Researcher: A methionine in a loop between helices marks the site on this target, an Hpt domain-containing protein from Phyllobacteriaceae.

Target sequence: MTQMNDSRTDLIDGRHLDRQTMGDPRLAAELLGMFVVQLDAALRELADAGPQRRIAIAHALKGTARSLGIPAVADCAVALESPLADRTIVDRLSRITALLREEVGRRESHPG

Starting antibody Fv: VH: QVQLQQSGPELVRPGVSVKISCKGSGYTSTNAITHWVKQSHAESLEWIGVILPRKGKTNYNQKFKDKATMTVDISSSTAYLELARLTSEDSAIYYCARIFLSLFFEIYWGQGTLVTVSS VL: DIVMTQTPKFLLVSAGDKVTITCKASQSAGIDLTWYQQKPGQSPKLLIYYMDLLHAGVPDRFTGSGYGTDFTFTISTVQAEDLAVYFCQQDGEYTVTFGGGTKVEIK

Predicted starting complex, target first:
Amino acid sequence: MTQMNDSRTDLIDGRHLDRQTMGDPRLAAELLGMFVVQLDAALRELADAGPQRRIAIAHALKGTARSLGIPAVADCAVALESPLADRTIVDRLSRITALLREEVGRRESHPG
Amino acid sequence: QVQLQQSGPELVRPGVSVKISCKGSGYTSTNAITHWVKQSHAESLEWIGVILPRKGKTNYNQKFKDKATMTVDISSSTAYLELARLTSEDSAIYYCARIFLSLFFEIYWGQGTLVTVSS
Amino acid sequence: DIVMTQTPKFLLVSAGDKVTITCKASQSAGIDLTWYQQKPGQSPKLLIYYMDLLHAGVPDRFTGSGYGTDFTFTISTVQAEDLAVYFCQQDGEYTVTFGGGTKVEIK
Repeated sequence: MTQMNDSRTDLIDGRHLDRQTMGDPRLAAELLGMFVVQLDAALRELADAGPQRRIAIAHALKGTARSLGIPAVADCAVALESPLADRTIVDRLSRITALLREEVGRRESHPG
Repeated sequence: QVQLQQSGPELVRPGVSVKISCKGSGYTSTNAITHWVKQSHAESLEWIGVILPRKGKTNYNQKFKDKATMTVDISSSTAYLELARLTSEDSAIYYCARIFLSLFFEIYWGQGTLVTVSS
Repeated sequence: DIVMTQTPKFLLVSAGDKVTITCKASQSAGIDLTWYQQKPGQSPKLLIYYMDLLHAGVPDRFTGSGYGTDFTFTISTVQAEDLAVYFCQQDGEYTVTFGGGTKVEIK
């Protein structure tokens, strides 16, 4: 049975991220940190974005999430493109962002 | 405006080496990853390898490991491809492609550098 | 290591026709599949990345689909400016490989 969203230790597809960064842990931490900044900005904008702007934000987040190997964010982005999107998706994205921020902090403390 | 400018065409004899440059402008990100691609004819694209900008870490297609050497100069945003011991089989257009892994997935291609190896 | 088999090699179509191009990977590439357009005398241009994401500024008549080993690229209503060679590319392993290309010509 395949899980779509693991709760914690599988937030980041480590094999994918390792391939994208060619095993450079400092580059990986930097890219994840930049993504947390992007997510924080997206969350602020989503608070009052109209449907067209919401879809544009979702498309951008989906692309970056797939490139870094963060399927939970990509799934949120897909849900945000729906006309049935509601606050629960934004709340979930906020929680994922907090988890990513913790992971970035962990990587900066233990760069090797 | 992101641009990749490659060095001009090369006409060389067999056995010599050539060094192609790919200079980037219009961006400040240090996360730009450079790929090199060989095009022998309109329907033949071959990946040569990839080089990271910061430490110059490389991954080569095994086919090109003894032919190609990739380097970078971070301060000038320039990547280089050196092709050694050229033969007629090395005659091709060589492209650099640069990928940015930040806010948006973006890839930009240089204009290509024609290398012609003549006897 | 992944071999990409791209079909067909050539299409001659009329404006307004639907174009369908397939790529089959020798082993799974997951979603790591990209489609390029290369017009005569030009560099490759990104159309679709990560299987189905349309690059900014690309018309929506271009679509991609698939997963794993079987990928499809479609031009819903081909136009004269779509004359080009189209390539798939995978990077789901440590190496990058391209399909053999599909030349599309318009009558």

Modeller: That is M22. Numbering is sequential along each chain; binder residues carry VH or VL, and unprefixed residues are the target's. All structures and binding outcomes here are predictions, with no measurements behind them.

Researcher: Predict the consequence of VH L103D with VL I31Q for target engagement.

Modeller: Probably weaker engagement. VH L103 rests against Q38, its backbone hydrogen-bonding to Q38 and T64, while VL I31 lies against R66. The variant cannot be placed reliably, so lost hydrophobic packing is only a possible explanation.

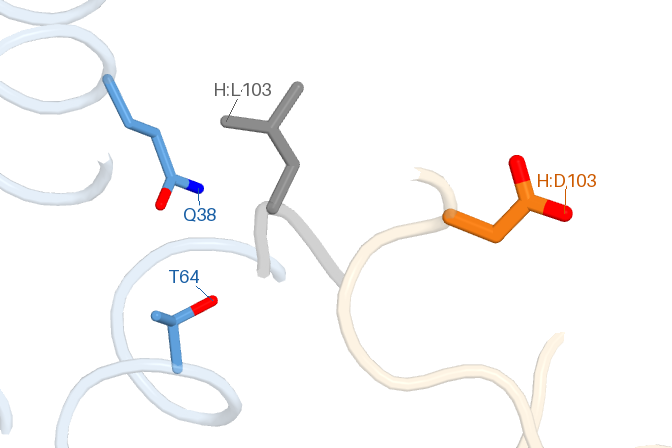
VH L103D, overlaid on the parent pose near Q38 and T64, with the old side chain gray, the new orange and target residues blue. In every panel, a dashed line is a polar contact in that particular model; the text goes by what most predictions agree on, which may be fewer bonds.

Researcher: Rate VL Y50L with VL E93D as a modification to binding.

Modeller: Harmful, most likely. VL Y50 spans H16, R66 and S67, whereas VL E93 only grazes R19. No dependable pose emerges, but leucine may be unable to replace that broad ring.

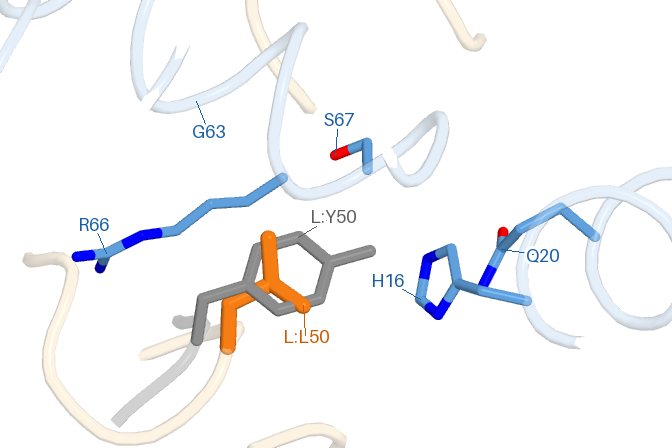
VL Y50L near H16, R66 and S67.

Researcher: What are VH R54F and VH L101F likely to do to binding?

Modeller: Likely nothing. VH F101 meets L31 as the leucine does. VH F54 gives up the arginine's salt bridge to E30, and VH N31 leaves L27, so that bridge may be dispensable or its loss offset.

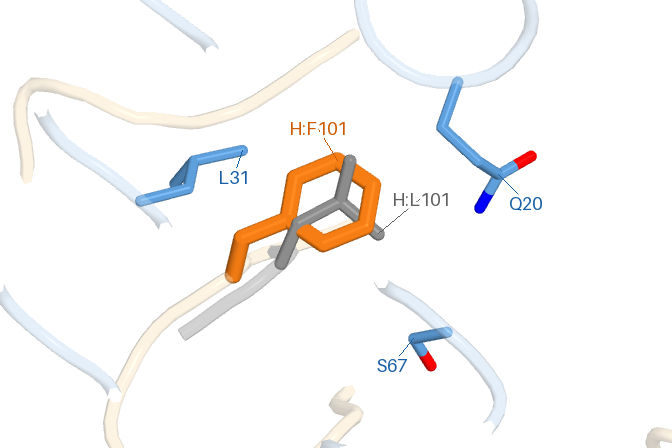
VH L101F near Q20, L31 and S67.

Researcher: Sort VH V50F with VL L54S: stronger binder, weaker binder or no change.

Modeller: Weaker binder, by prediction. In the parent sequence, VH V50 touches M22 and the VL L54 backbone bonds to H59. The variant's placement is uncertain, though a ring could crowd the methionine.

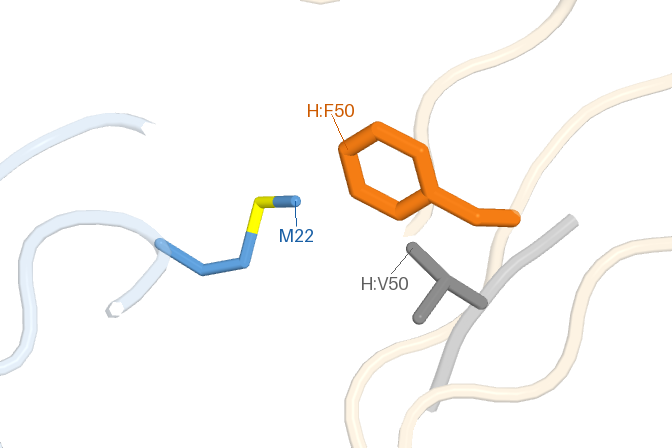
VH V50F beside M22.

Researcher: Would ordering VH L101G with VL Y50Q give me a better binder?

Modeller: No, probably a worse one, with no trustworthy pose. Glycine removes the side chain covering L31, and glutamine removes the ring against H16, R66 and S67. Either loss could matter.

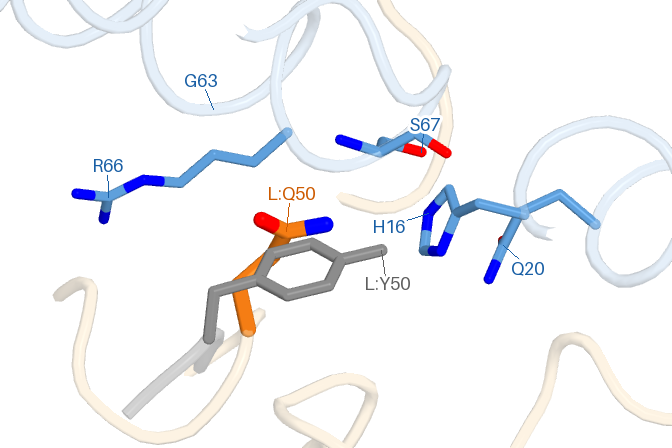
VL Y50Q near H16, R66 and S67.

Researcher: How would VH E106I with VL L53S affect engagement?

Modeller: Probably no change. Neither residue at VH 106 holds the target, and VL S53 merely brushes K62 and R66, where leucine packs. VH F104 gains T64 and VH F105 gains S67, perhaps offsetting contacts lost by VH N31 and VH L103.

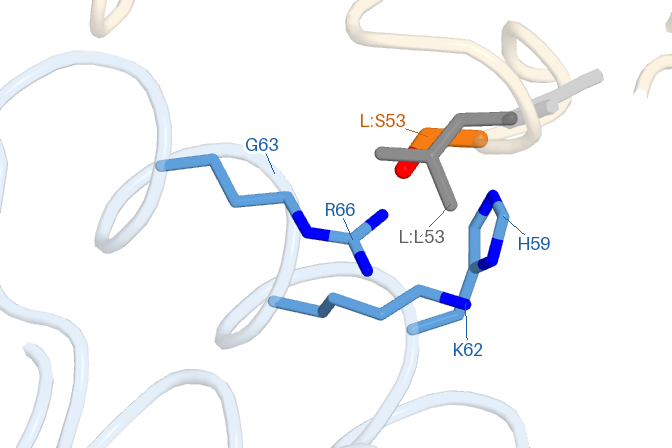
VL L53S near K62 and R66.

Researcher: Rate VH K57R with VL Y49F.

Modeller: Neutral, most likely. Arginine, also long and positive, keeps the lysine's packing on M22 and hydrogen bond to its backbone. Framework VL F49 settles closer onto G63, to no apparent advantage.

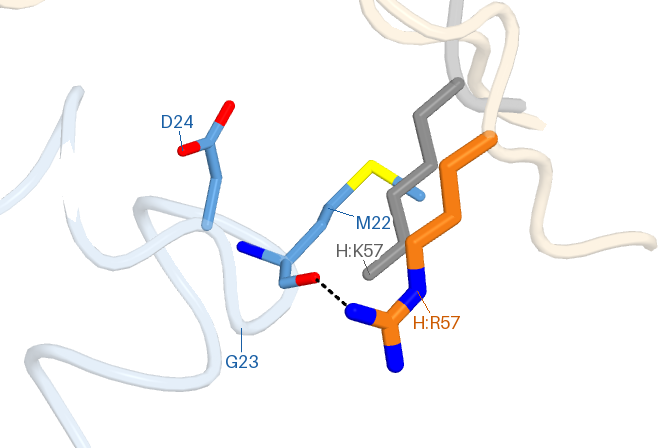
VH K57R beside M22, G23 and D24.

Researcher: What are VL D32Y and VL Y94D likely to do?

Modeller: Likely nothing. VL 32 trades its R19 salt bridge for a hydrogen bond to D13 and packing on H16, while VL 94 nearly loses its hold on R19. Gain and loss may cancel.

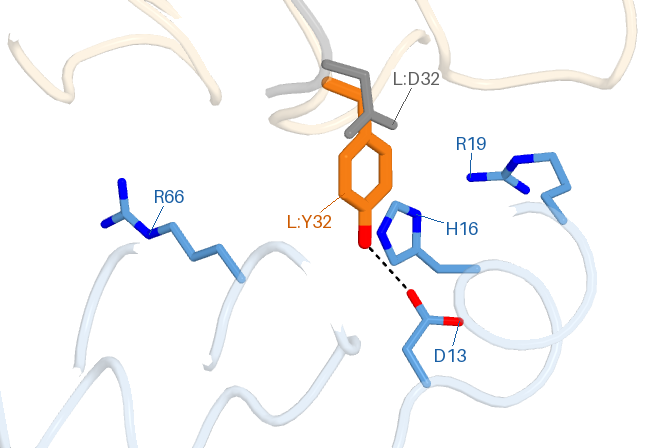
VL D32Y among D13, H16, R19 and R66.

Researcher: Which bin takes VL D32Y with VL V96L?

Modeller: Stronger binder, as modelled, and both edits enter the parent sequence. VL Y32 again reaches D13 and H16, this time with VL Y94 retained. The VL D91 backbone bonds to R19, and VH L103 gains packing on F35 and T64. VL 96 has no stable target contact before or after, so any contribution is presumably indirect.

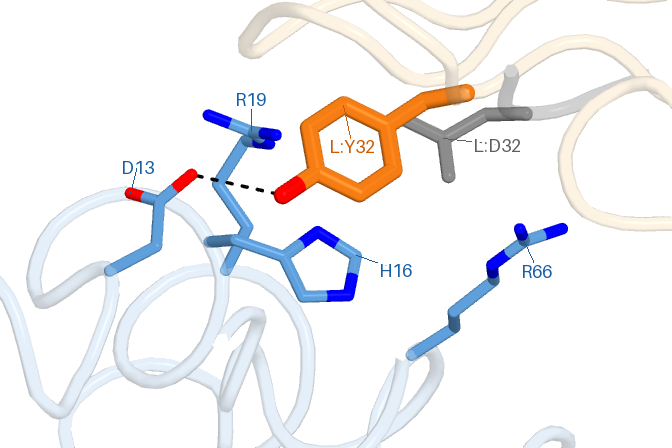
VL D32Y among D13, H16, R19 and R66.

Researcher: Would ordering VH N31Y with VL E93D give me a better binder?

Modeller: Yes, a better one is predicted, and both carry forward. VH N31 packs on L27; tyrosine also reaches M34 and hydrogen-bonds to E30. A ring with a hydroxyl plausibly suits this oily patch with an acidic edge. VL D93 only skims R15 and R19, though its share is not isolated.

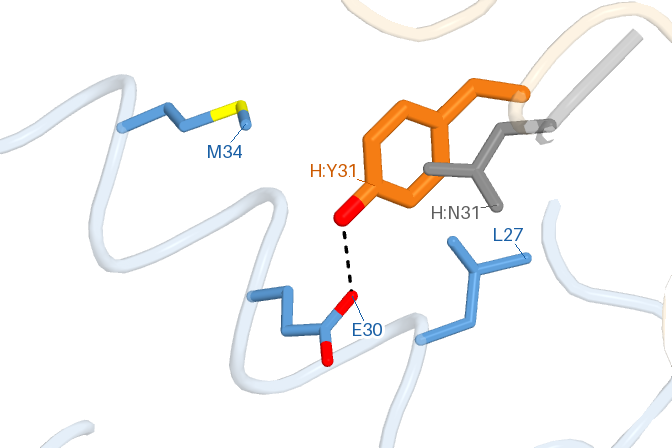
VH N31Y near L27, E30 and M34.

Researcher: Predict the consequence of VH L101N with VL Y94F.

Modeller: Probably much weaker engagement. VH 101 shifts from L31 to M34, putting a polar amide on hydrophobic surface. VL F94 still lies against R19 but loses the tyrosine's hydrogen bond to D18. Both could contribute.

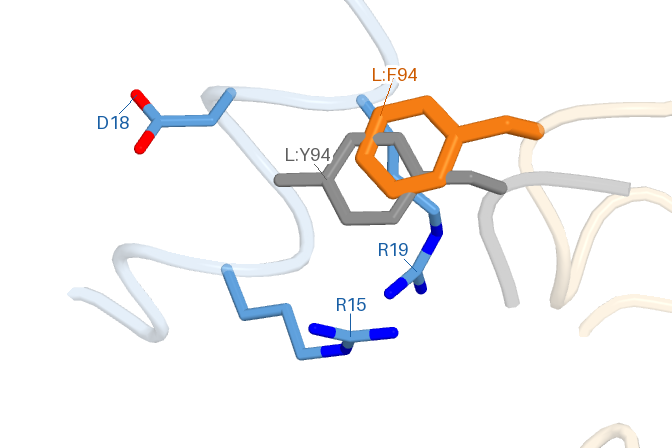
VL Y94F near R15, D18 and R19.

Researcher: How do you rate VL L53S with VL G92Y?

Modeller: Harmful, most likely. VL S53 swaps packing on K62 for a hydrogen bond to R66. VL Y92 packs on R15 and makes backbone bonds to R15 and R19, where glycine hardly touches the target. These richer contacts do not explain the decline.

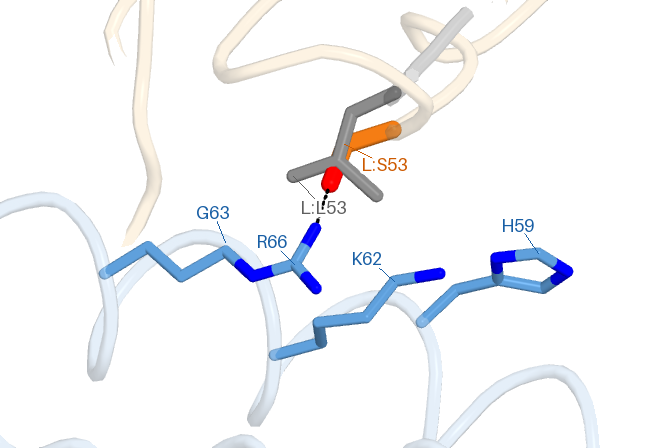
VL L53S near K62 and R66.

Researcher: What will VH F104S with VL Y94D do to binding?

Modeller: Likely diminish it. VH 104 loses its light touch on T64, and VL 94 loses its D18 bond and most of its R19 packing. The phenylalanine might also support its own loop, but the edits cannot be separated.

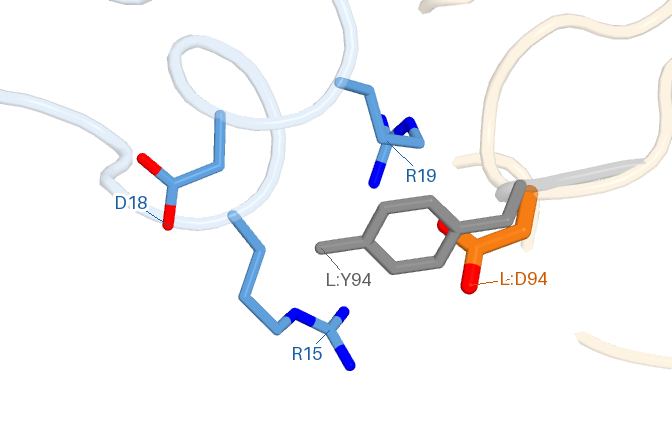
VL Y94D near R15, D18 and R19.

Researcher: Sort VH S102P with VL M51A.

Modeller: No change is expected. VH S102 grazes L31 and M34, and proline settles on M34; VL 51 stays clear of the target. Gains elsewhere may be offset as VL Y32 loses its bond to D13 and VL Y50 its bonds to Q20 and R66.

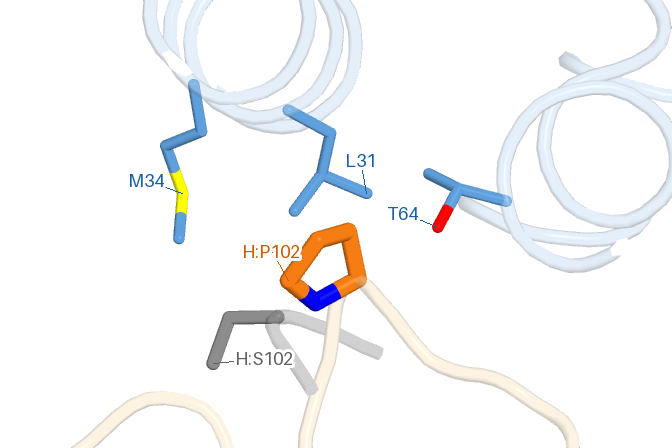
VH S102P near L31, M34 and T64.

Researcher: Would ordering VH S102P with VH L103N give me a better binder?

Modeller: Yes, a far better one by prediction, and both join the parent sequence. Proline now nestles among L31, M34, T64 and L68. VH L103 has no lasting contact by this stage, whereas asparagine hydrogen-bonds to T64. VH F104 gains Q20 and L31, and VH L101 gains L27. Given the preceding trial, proline may need this neighbour to seat CDR-H3.

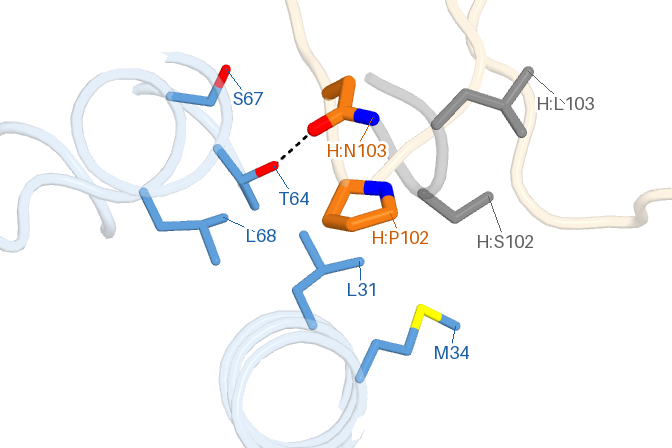
VH S102P and VH L103N near L31, M34, T64 and L68.

Researcher: What follows for engagement from VH P102F with VL Y32F?

Modeller: Probably far weaker engagement. VH F102 keeps the proline's partners and adds F35 and Q38, but VH F104 loses L31 and its backbone bond to S67, and VH F105 leaves G63. The bulkier, less constrained residue may unseat the loop. VL F32 stays against H16, though its missing hydroxyl could also matter.

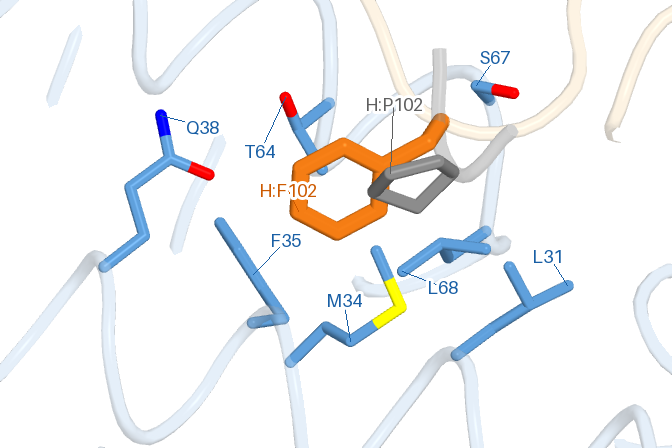
VH P102F near L31, M34, F35, Q38, T64 and L68.

Researcher: Rate VL L53S with VL Y94D.

Modeller: Beneficial, most likely, and both are kept. VL S53 loosens contact with K62 and R66, while VL D94 loses the D18 bond but stays against R19, whose charge may suit it. Elsewhere, the VH P102 backbone bonds to S67, VH F105 packs there, and VL Y32 bonds to the R66 backbone. Neither edit helps in earlier pairings, so context appears to matter.

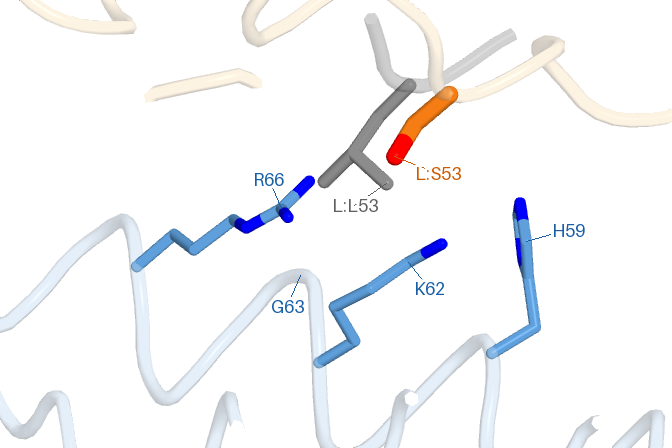
VL L53S near H59, K62 and R66.

Researcher: Which design is best overall?

Modeller: That one, predicted to bind far better than the start, with a confidently modelled interface. It carries VH N31Y, VH S102P, VH L103N, VL D32Y, VL L53S, VL E93D, VL Y94D and VL V96L.

Final sequence: VH: QVQLQQSGPELVRPGVSVKISCKGSGYTSTYAITHWVKQSHAESLEWIGVILPRKGKTNYNQKFKDKATMTVDISSSTAYLELARLTSEDSAIYYCARIFLPNFFEIYWGQGTLVTVSS VL: DIVMTQTPKFLLVSAGDKVTITCKASQSAGIYLTWYQQKPGQSPKLLIYYMDSLHAGVPDRFTGSGYGTDFTFTISTVQAEDLAVYFCQQDGDDTLTFGGGTKVEIK

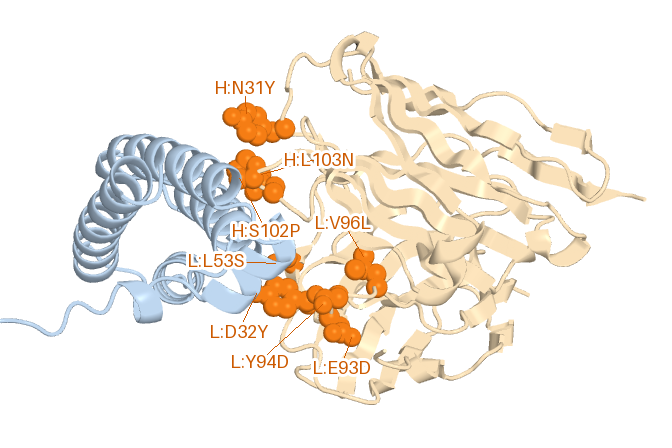
The final complex, target pale blue and binder pale orange, with side chains that differ from the start as orange spheres.

Researcher: What does this target want from a binder?

Modeller: The predictions favor hydrophobic cover over L27, L31, M34 and L68: leucine or perhaps phenylalanine at VH 101, compact proline at VH 102 and a ring at VH 104. Beside these, they favor asparagine at VH 103 for T64 and tyrosine at VH 31 for E30. M22 is held by aliphatic VH V50 and VH L52, with lysine or arginine at VH 57 bonding to its backbone. Around H16, R66 and S67, they favor tyrosines at VL 32 and VL 50, with VL D52 pairing with R66.

They discourage glycine or asparagine at VH 101, aspartate at VH 103, bulk at VH 50, VH 102 or VL 92, and losing the rings at VL 50 or VH 104. Each warning rests on paired edits, and extra contacts alone do not guarantee stronger predicted binding.